# A nanobody against ribosomal protein L35Ae

The target, 50S ribosomal protein L35Ae from Nitrososphaerota: MLRGFISSKRYKTSGKNKAVREYIVSFPGIDSVDKARLLIGKHVEYRDGDLKIKGSIIATHGVRGKVRVRFRKGLPGELDPTKVFLQLNGDLIRSLQLETPSS

The starting binder, a 122-residue nanobody: EVQLVESGGGLVQPGGSLRLSCAASGFTGSIEHMGWFRQAPGQEREFVALINWGNGGTDYEDSAKGRFTISRDNAKNTVYLQMNSLKPEDTGVYFCAALIRDYSYGEADLYWGQGTQVTVSS

This is the structural model for those sequences.
């Protein structure tokens, strides 16, 4: 399971409050566009105490492996940017080269 | 260029203690969080502890609670990890991590040190 970091705080959009659900997130070991593309469509969860808000990775962002995440609802105004979680299966972990070599 | 330099790793017996340090330099912005991850051979890099640079708030992975203490020295841009009651399962390379916001760019980036080896062996 990867613990991600919110890279950009949301600006409020002009419009009816429905846009305040997208955040830029960095994950450990995801440092390139090619790796970030493999995460598109994967589910994430913001978890802070009893608060759990589901979201999904909808696009890559920039060239350093950041991703854009859309949550089902807006995160708190005083969010903890270190509390985004991504569960990966073993095949994806290997494809992303997130493990050290065993030998 | 941003640099995170770890020190304090080593070989200890079970029940022993180590204190890790990590100094950040070369950034044009502000540290938002610093902390520690560890990686054992054949494993992914796992969260250990984080500290909020502004308010000093801390977060620990479950097995570190009560044994490890993260602290900071804001003037030196340095984070510390005091590790007590060390167990063989604590063995791994310990990486310093820093979330640093660039003033001109406005986004934060996650930076990593080169790692320091901690080995707990009986």
């Amino acid at each position: 399971m990867l613990r991600g970091f919110i890279s950009s705080k949301r600006y409020k959009t002009s419009g009816k409050n429905k846009a305040v659900r997208e955040y830029i997130v960095s994950f450990p070991g995801i440092d390139s566009v090619d790796k970030a593309r493999l995460l598109i469509g994967k589910h994430v969860e913001y978890r802070d105490g009893d608060l759990k808000i589901k979201g999904s990775i909808i696009a890559t962002h920039g060239v350093r492996g950041k991703v854009r995440v859309r949550f089902r609802k807006g995160l708190p105004g005083e969010l903890d940017p270190t509390k985004v979680f991504l569960q990966l299966n073993g095949d994806l972990i290997r494809s992303l080269q997130l493990e050290t070599p065993s030998s | 260029e941003v640099q995170l330099v770890e020190s304090g790793g080593g070989l200890v017996q079970p029940g022993g203690s180590l204190r890790l340090s990590c100094a950040a330099s070369g950034f044009t912005g502000s540290i938002e969080h610093m902390g520690w991850f560890r990686q054992a051979p054949g494993q992914e890099r796992e969260f250990v502890a984080l500290i909020n640079w502004g308010n000093g708030g801390t977060d620990y992975e479950d097995s570190a609670k009560g044994r490890f203490t993260i602290s900071r020295d804001n003037a030196k841009n340095t984070v510390y990890l005091q590790m007590n009651s060390l167990k063989p399962e604590d063995t791994g390379v310990y990486f310093c991590a820093a979330l640093i916001r660039d003033y001109s760019y406005g986004e934060a980036d996650l930076y990593w040190g080169q790692g320091t080896q901690v080995t707990v062996s009986s």

The site centered on the target's Phe5, a strand residue against which the binder packed Phe37, Leu50, Leu99 and Leu110. Nearby, the target's Pro28, Pro81 and Thr82 offered further packing surface. Two basic patches on the target, Arg3 with Lys83 and Arg64 with Lys66, met acidic binder side chains. Numbering runs sequentially along each chain and follows no antibody scheme.

All structures were computed, so every binding effect is a prediction rather than a measurement.

## The charged contacts of CDR2 and CDR3

The first candidate swapped the binder's Asp59 to Gln and Asp109 to Trp. Asp59 had formed salt bridges with the target's Arg3 and Lys83, and Asp109 with its Arg64 and Lys66. The pair yielded a far looser predicted binder, with no reliable placement on the target. Losing charge pairing at both patches was a likely cause, although tryptophan's bulk may have contributed.

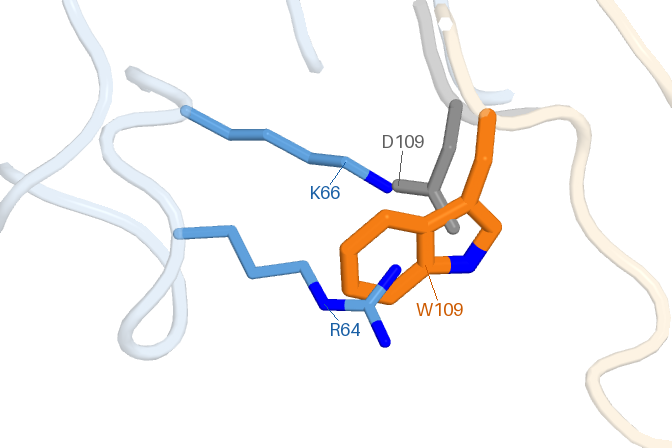
Asp109 to Trp, overlaid on the earlier pose near the target's Arg64 and Lys66, with the old side chain gray, the new one orange and target residues blue. Dashes in these pictures mark polar contacts in a single prediction; a bond that most other predictions lack is treated as absent in the text.

Next, Asp59 to Glu lengthened the acid facing the target's Arg3 and Lys83, while Arg101 to Tyr replaced a hydrogen-bond donor to the target's Ser7 backbone. The predicted outcome was a loss of affinity. Glu59 kept both salt bridges but lay near the target's Asp80, a possible source of repulsion. Tyr101 traded its hydrogen bond for packing against the target's Lys9, and CDR3 also lost hydrogen bonds to the target's His61 and Lys66.

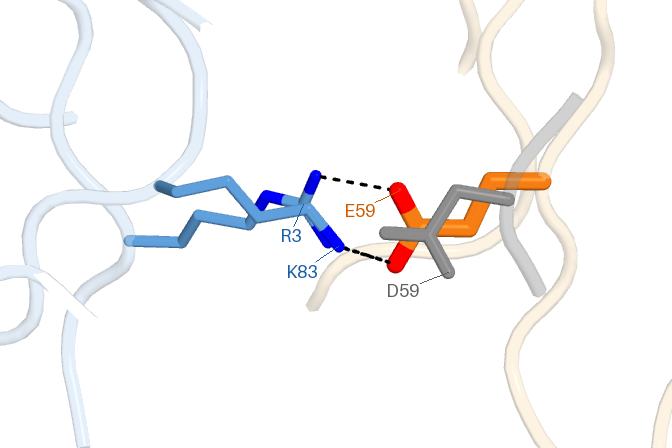
Asp59 to Glu, with the target's Arg3 and Lys83.

The binder's Glu107 had packed against and hydrogen-bonded to the target's His61, and formed a salt bridge with its Lys66. With Glu107 to Thr, the modeled hold loosened greatly. No convincing complex emerged, plausibly because a short, neutral side chain could not replace those contacts.

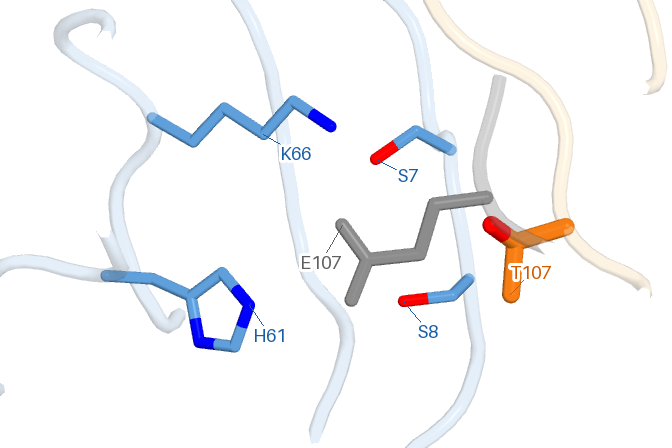
Glu107 to Thr, with the target's Ser7, Ser8, His61 and Lys66.

Glu107 to Trp put a large aromatic ring in place of the same partner of His61 and Lys66. This pushed predicted binding sharply downward and left the pose uncertain. Added surface apparently could not substitute for the carboxylate.

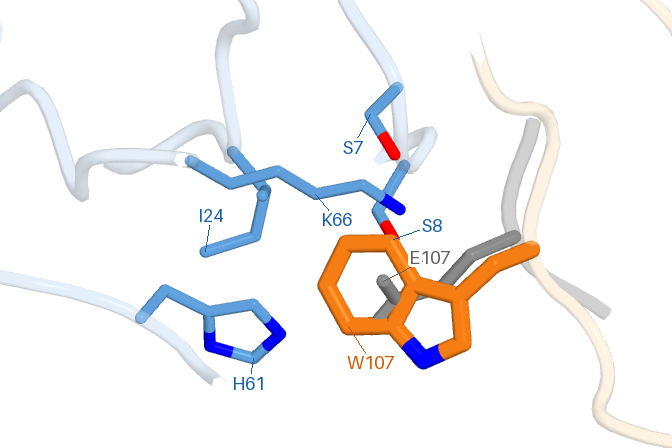
Glu107 to Trp, overlaid on the earlier pose near the target's Ile24, His61 and Lys66.

In CDR2, Leu50 to Tyr changed a residue resting on the target's Phe5 and Thr82, and Asp59 to Leu removed the acid facing its Arg3 and Lys83. The combination was strongly unfavorable for computed binding, and no dependable pose resulted. Crowding beside Phe5, the missing charge, or both could have been responsible.

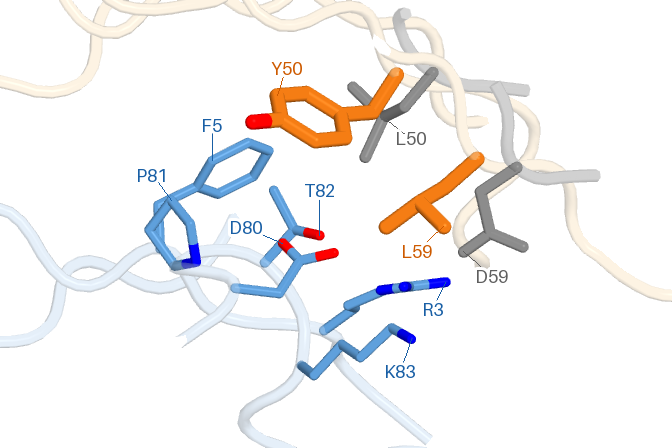
Leu50 to Tyr and Asp59 to Leu, with the target's Arg3, Phe5, Thr82 and Lys83.

Glu107 to Ala cut the side chain that met the target's His61 and Lys66 back to a methyl group. It yielded a much looser predicted binder with no settled position. Since alanine adds no bulk, the simplest reading was that glutamate's own contacts mattered.

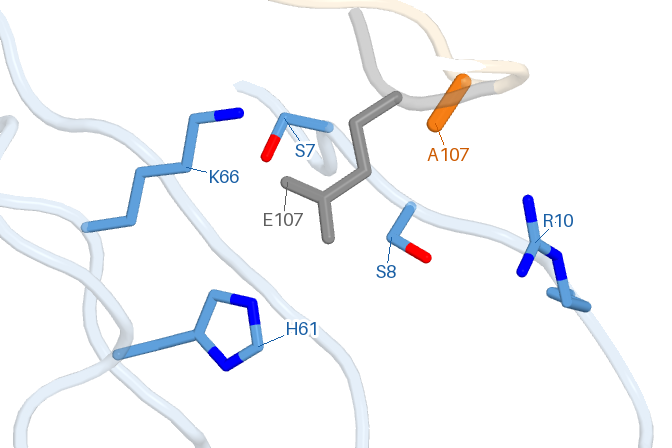
Glu107 to Ala, with the target's Ser8, Arg10, His61 and Lys66.

Another candidate combined Asp109 to Tyr, at the salt bridges to the target's Arg64 and Lys66, with Leu110 to Ile, against its Phe5. The prediction was a large loss of affinity, without a trustworthy pose. Removing the acid was the more drastic chemical change, but neither swap was tested alone.

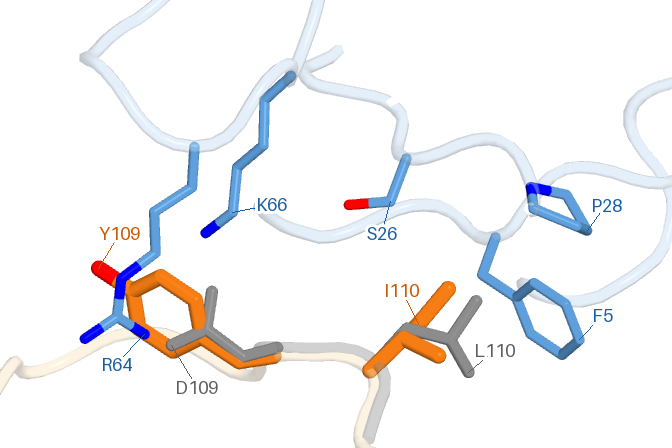
Asp109 to Tyr and Leu110 to Ile, overlaid on the earlier pose near the target's Phe5, Arg64 and Lys66.

Asp59 to Leu was then paired with Tyr111 to Met. The aspartate had bridged the target's Arg3 and Lys83, whereas the tyrosine had only grazed its Arg64. The predicted hold loosened. The binder adopted a different pose, with Leu59 against the target's Gly29 and Leu98 and Met111 making no lasting contact. This suggested that Asp59 helped set the binder's orientation.

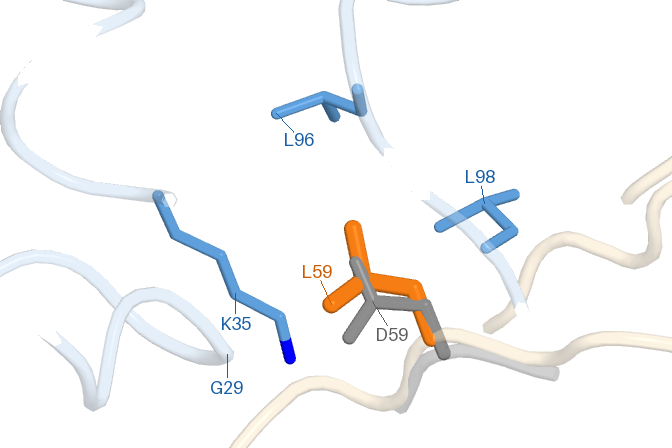
Asp59 to Leu, with the old binder overlaid on the new pose near the target's Gly29 and Leu98.

Tyr111 to Gly, on its own, removed the ring that brushed the target's Arg64. It pushed predicted binding upward, and this candidate became the running best. Gly111 had no consistent contact with the target, so contacts did not explain the gain. Glycine's backbone freedom may have helped CDR3 settle.

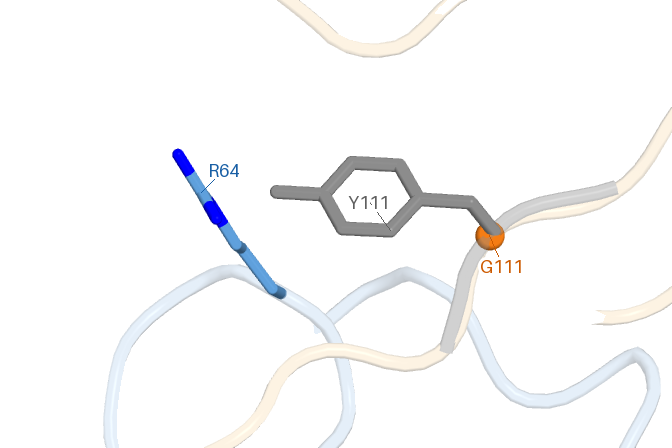
Tyr111 to Gly, with the target's Arg64.

## The Pro81 surface and the CDR3 loop

In the binder now carrying Gly111, His33 to Gln replaced a CDR1 ring that lay against the target's Pro81 and Thr82. The swap was highly unfavorable for predicted binding, and the binder could not be placed with confidence. A flexible amide probably covered that surface less well than a flat ring.

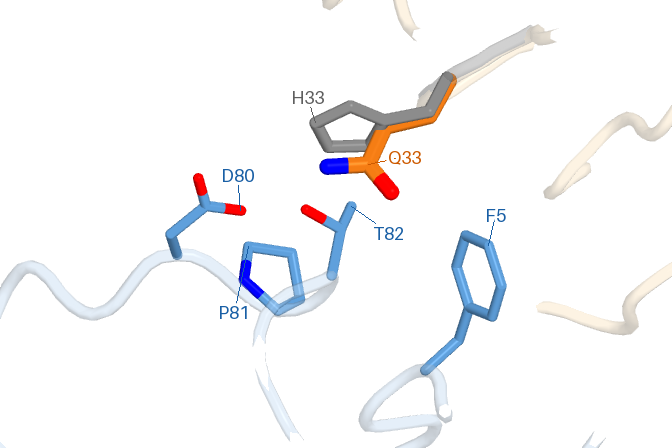
His33 to Gln, overlaid on the earlier pose near the target's Pro81 and Thr82.

Arg101 to Leu came with Glu107 to Asp. The arginine had hydrogen-bonded to the target's Ser7 backbone, and the glutamate had engaged its His61 and Lys66. Together they yielded a far looser modeled binder with no clear pose. Keeping a negative charge at 107 was insufficient here, perhaps because aspartate lacked reach or because leucine's side chain could not hydrogen-bond.

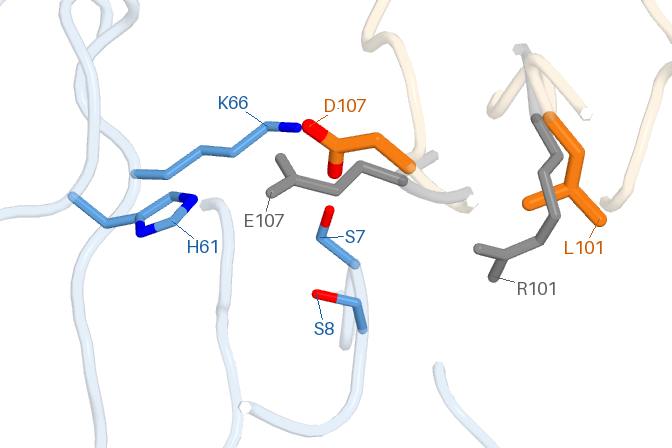
Arg101 to Leu and Glu107 to Asp, overlaid on the earlier pose near the target's Ser7, His61 and Lys66.

Arg101 to Ser shortened the same partner of Ser7, while Leu110 to Phe enlarged a residue touching the target's Phe5 and Ser26. The computed outcome was a steep loss of affinity, with the complex poorly defined. Serine may have been too short, or phenylalanine too large.

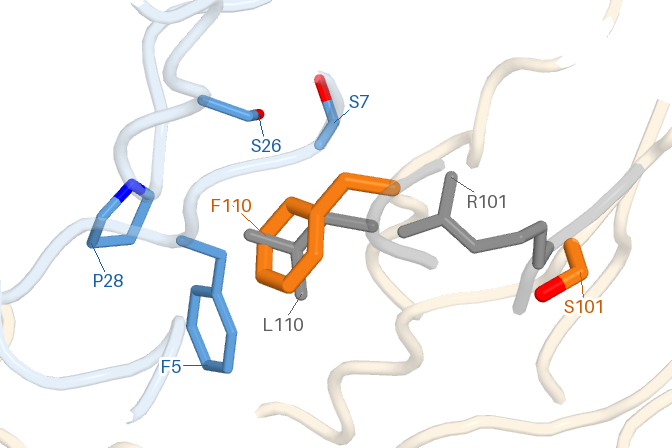
Arg101 to Ser and Leu110 to Phe, with the target's Phe5, Ser7, Ser26 and Pro28.

His33 to Tyr enlarged the ring on the target's Pro81 and Thr82, and Leu110 to Val shortened the residue on its Phe5 and Ser26. The predicted hold tightened, and both swaps joined Gly111 in the running best. Tyr33 kept histidine's partners, while Val110 retained only Phe5. The framework contacts shifted too: the binder's Phe37 gained the target's Pro28, and its Glu44 gained the target's Leu2 and Leu88, while its Gln39 and Ala40 lost contacts in the target's Leu98 to Thr100 stretch. The binder may have seated better, though neither swap could be credited alone.

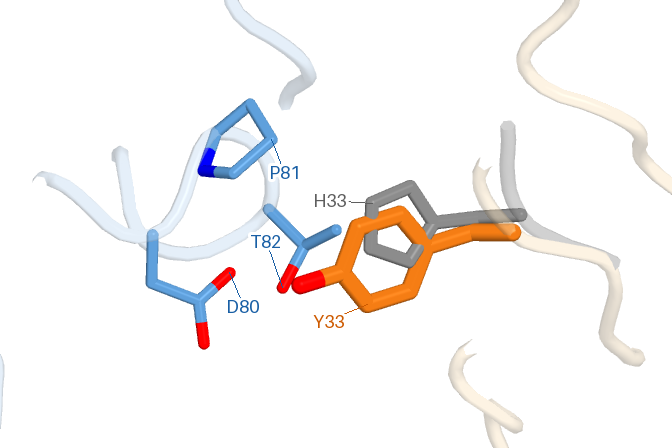
His33 to Tyr, with the target's Asp80, Pro81 and Thr82.

## Along Phe5, Ile6 and Ser7

Ala108 to Gly altered a residue whose backbone hydrogen-bonded to that of the target's Ser7, and Val110 to Leu restored the original side chain against its Phe5. This pushed computed binding far downward. Yet the Ser7 bond survived, Leu110 regained the target's Ser26, and Gly108 and Glu107 hydrogen-bonded to its Lys66 and His61, respectively. The contacts did not explain the loss, though extra loop flexibility was one possibility.

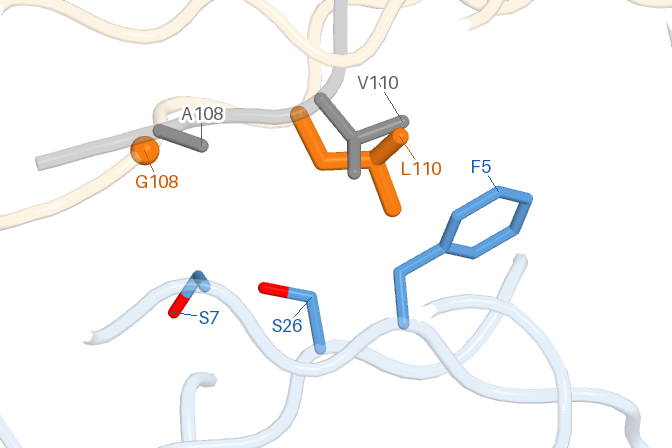
Ala108 to Gly and Val110 to Leu, with the target's Phe5, Ser7 and Ser26.

Leu50 to Tyr and Val110 to Phe introduced rings at two positions touching the target's Phe5, the first also touching its Thr82. The pair was very unfavorable for modeled binding and gave no credible pose. Each swap had already appeared in another poorly placed candidate, consistent with limited room at these positions.

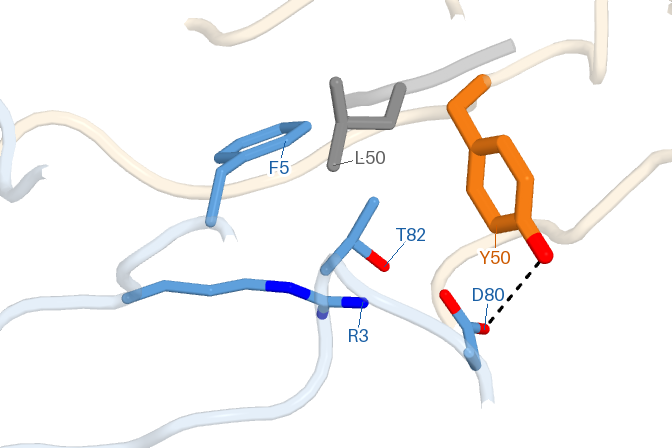
Leu50 to Tyr, with the target's Arg3, Phe5, Asp80 and Thr82.

Leu99 to His changed a residue packed against the target's Phe5 and Pro81, and Arg101 to Tyr replaced one that now only skimmed its Ser7. The swaps yielded a looser predicted binder. His99 kept the packing and added a hydrogen bond to the target's Ile6 backbone, while Tyr101 scarcely reached the target's Tyr11. Tyr101 had accompanied a loss before, making it a plausible but unproven cause.

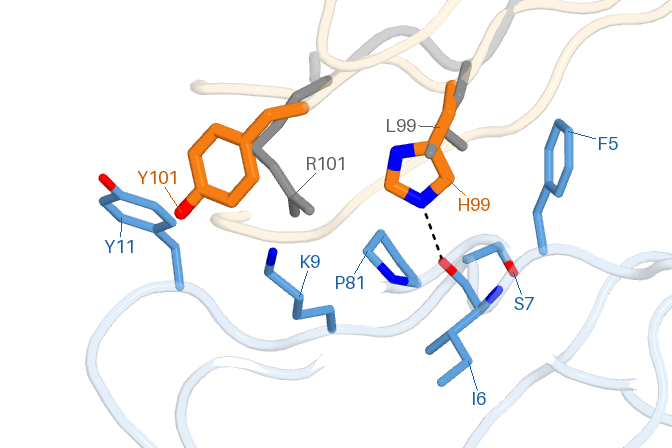
Leu99 to His and Arg101 to Tyr, with the target's Phe5, Ile6, Tyr11 and Pro81.

Asp59 to Trp and Glu107 to Thr removed two acids, one paired with the target's Arg3 and Lys83, the other by now resting against its Ser8. The predicted outcome was a large loss of affinity, with the binding mode unresolved. Poorer charge complementarity was again a likely reason.

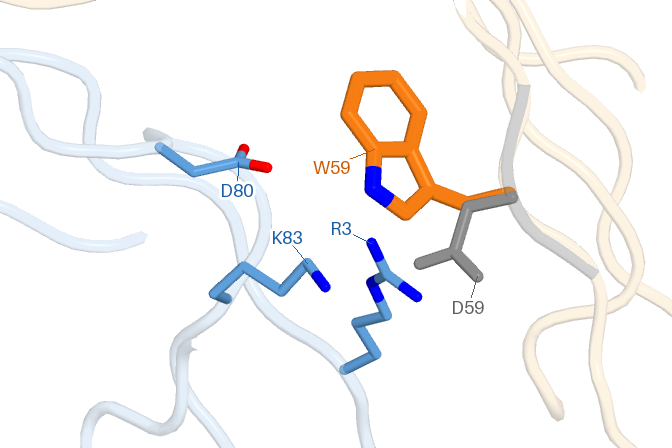
Asp59 to Trp, overlaid on the earlier pose near the target's Arg3, Asp80 and Lys83.

Leu99 to Tyr, at the contact with the target's Phe5 and Pro81, came with Tyr105 to Asp, at a position with no regular target partner. The modeled hold tightened, and both entered the running best. Tyr99 preserved the packing and hydrogen-bonded to the target's Ile6 backbone, while Asp105 remained unengaged. The binder lost Glu44's packing on the target's Met1 and Ala108's backbone bond to its Ser7. Tyr99 offered the more visible explanation, but added negative charge might also have suited this basic site.

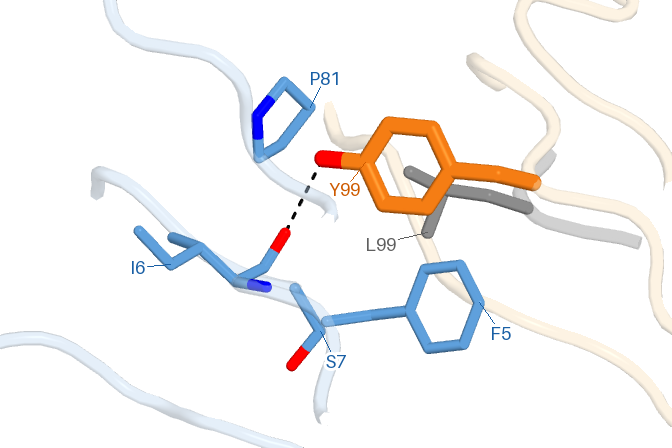
Leu99 to Tyr, with the target's Phe5, Ile6, Ser7 and Pro81.

Tyr33 to Phe and Tyr99 to Phe removed two hydroxyls. Tyr33 had covered the target's Pro81 and Thr82, and Tyr99 had met its Phe5, Pro81 and Ile6 backbone. The swaps pushed predicted binding downward. Both rings kept their packing and Phe99 also touched Ile6, but the hydrogen bond was gone. That probably contributed, although a role for the hydroxyl at 33 could not be excluded.

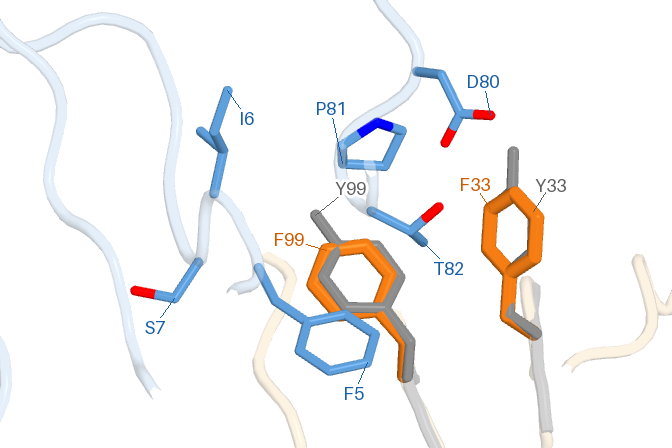
Tyr33 to Phe and Tyr99 to Phe, with the target's Phe5, Ile6, Pro81 and Thr82.

## The whole interface

The best design overall carried His33 to Tyr, Leu99 to Tyr, Tyr105 to Asp, Leu110 to Val and Tyr111 to Gly. It had a confidently modeled interface and was predicted to bind far better than the starting nanobody.

Its sequence: EVQLVESGGGLVQPGGSLRLSCAASGFTGSIEYMGWFRQAPGQEREFVALINWGNGGTDYEDSAKGRFTISRDNAKNTVYLQMNSLKPEDTGVYFCAAYIRDYSDGEADVGWGQGTQVTVSS

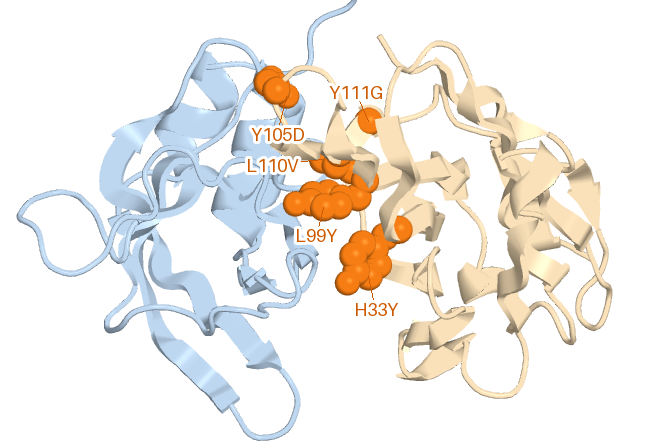
The final complex, with the target pale blue, the binder pale orange and side chains that differ from the start as orange spheres.

The predictions favored a closely fitted hydrophobic cluster around the target's Phe5, built from the binder's Phe37, Leu50, Tyr99, Val110 and Trp112. They favored a ring at binder position 33 over the target's Pro81 and Thr82, and at 99 a tyrosine that could both pack and hydrogen-bond to the target's Ile6 backbone. Aliphatic side chains suited positions 50 and 110, and glycine did better than tyrosine at 111.

Around that cluster, the predictions favored binder acids: Asp59 facing the target's Arg3, Asp109 facing its Lys66, and Glu107, which began beside its His61 and Lys66 and ended hydrogen-bonded to its Ser8. They argued most directly against neutralizing Glu107 or putting glutamine at 33. On the less certain evidence of paired swaps, they also argued against replacing Asp59, Arg101 or Asp109, putting glycine at 108, or introducing aromatic rings at 50 and 110.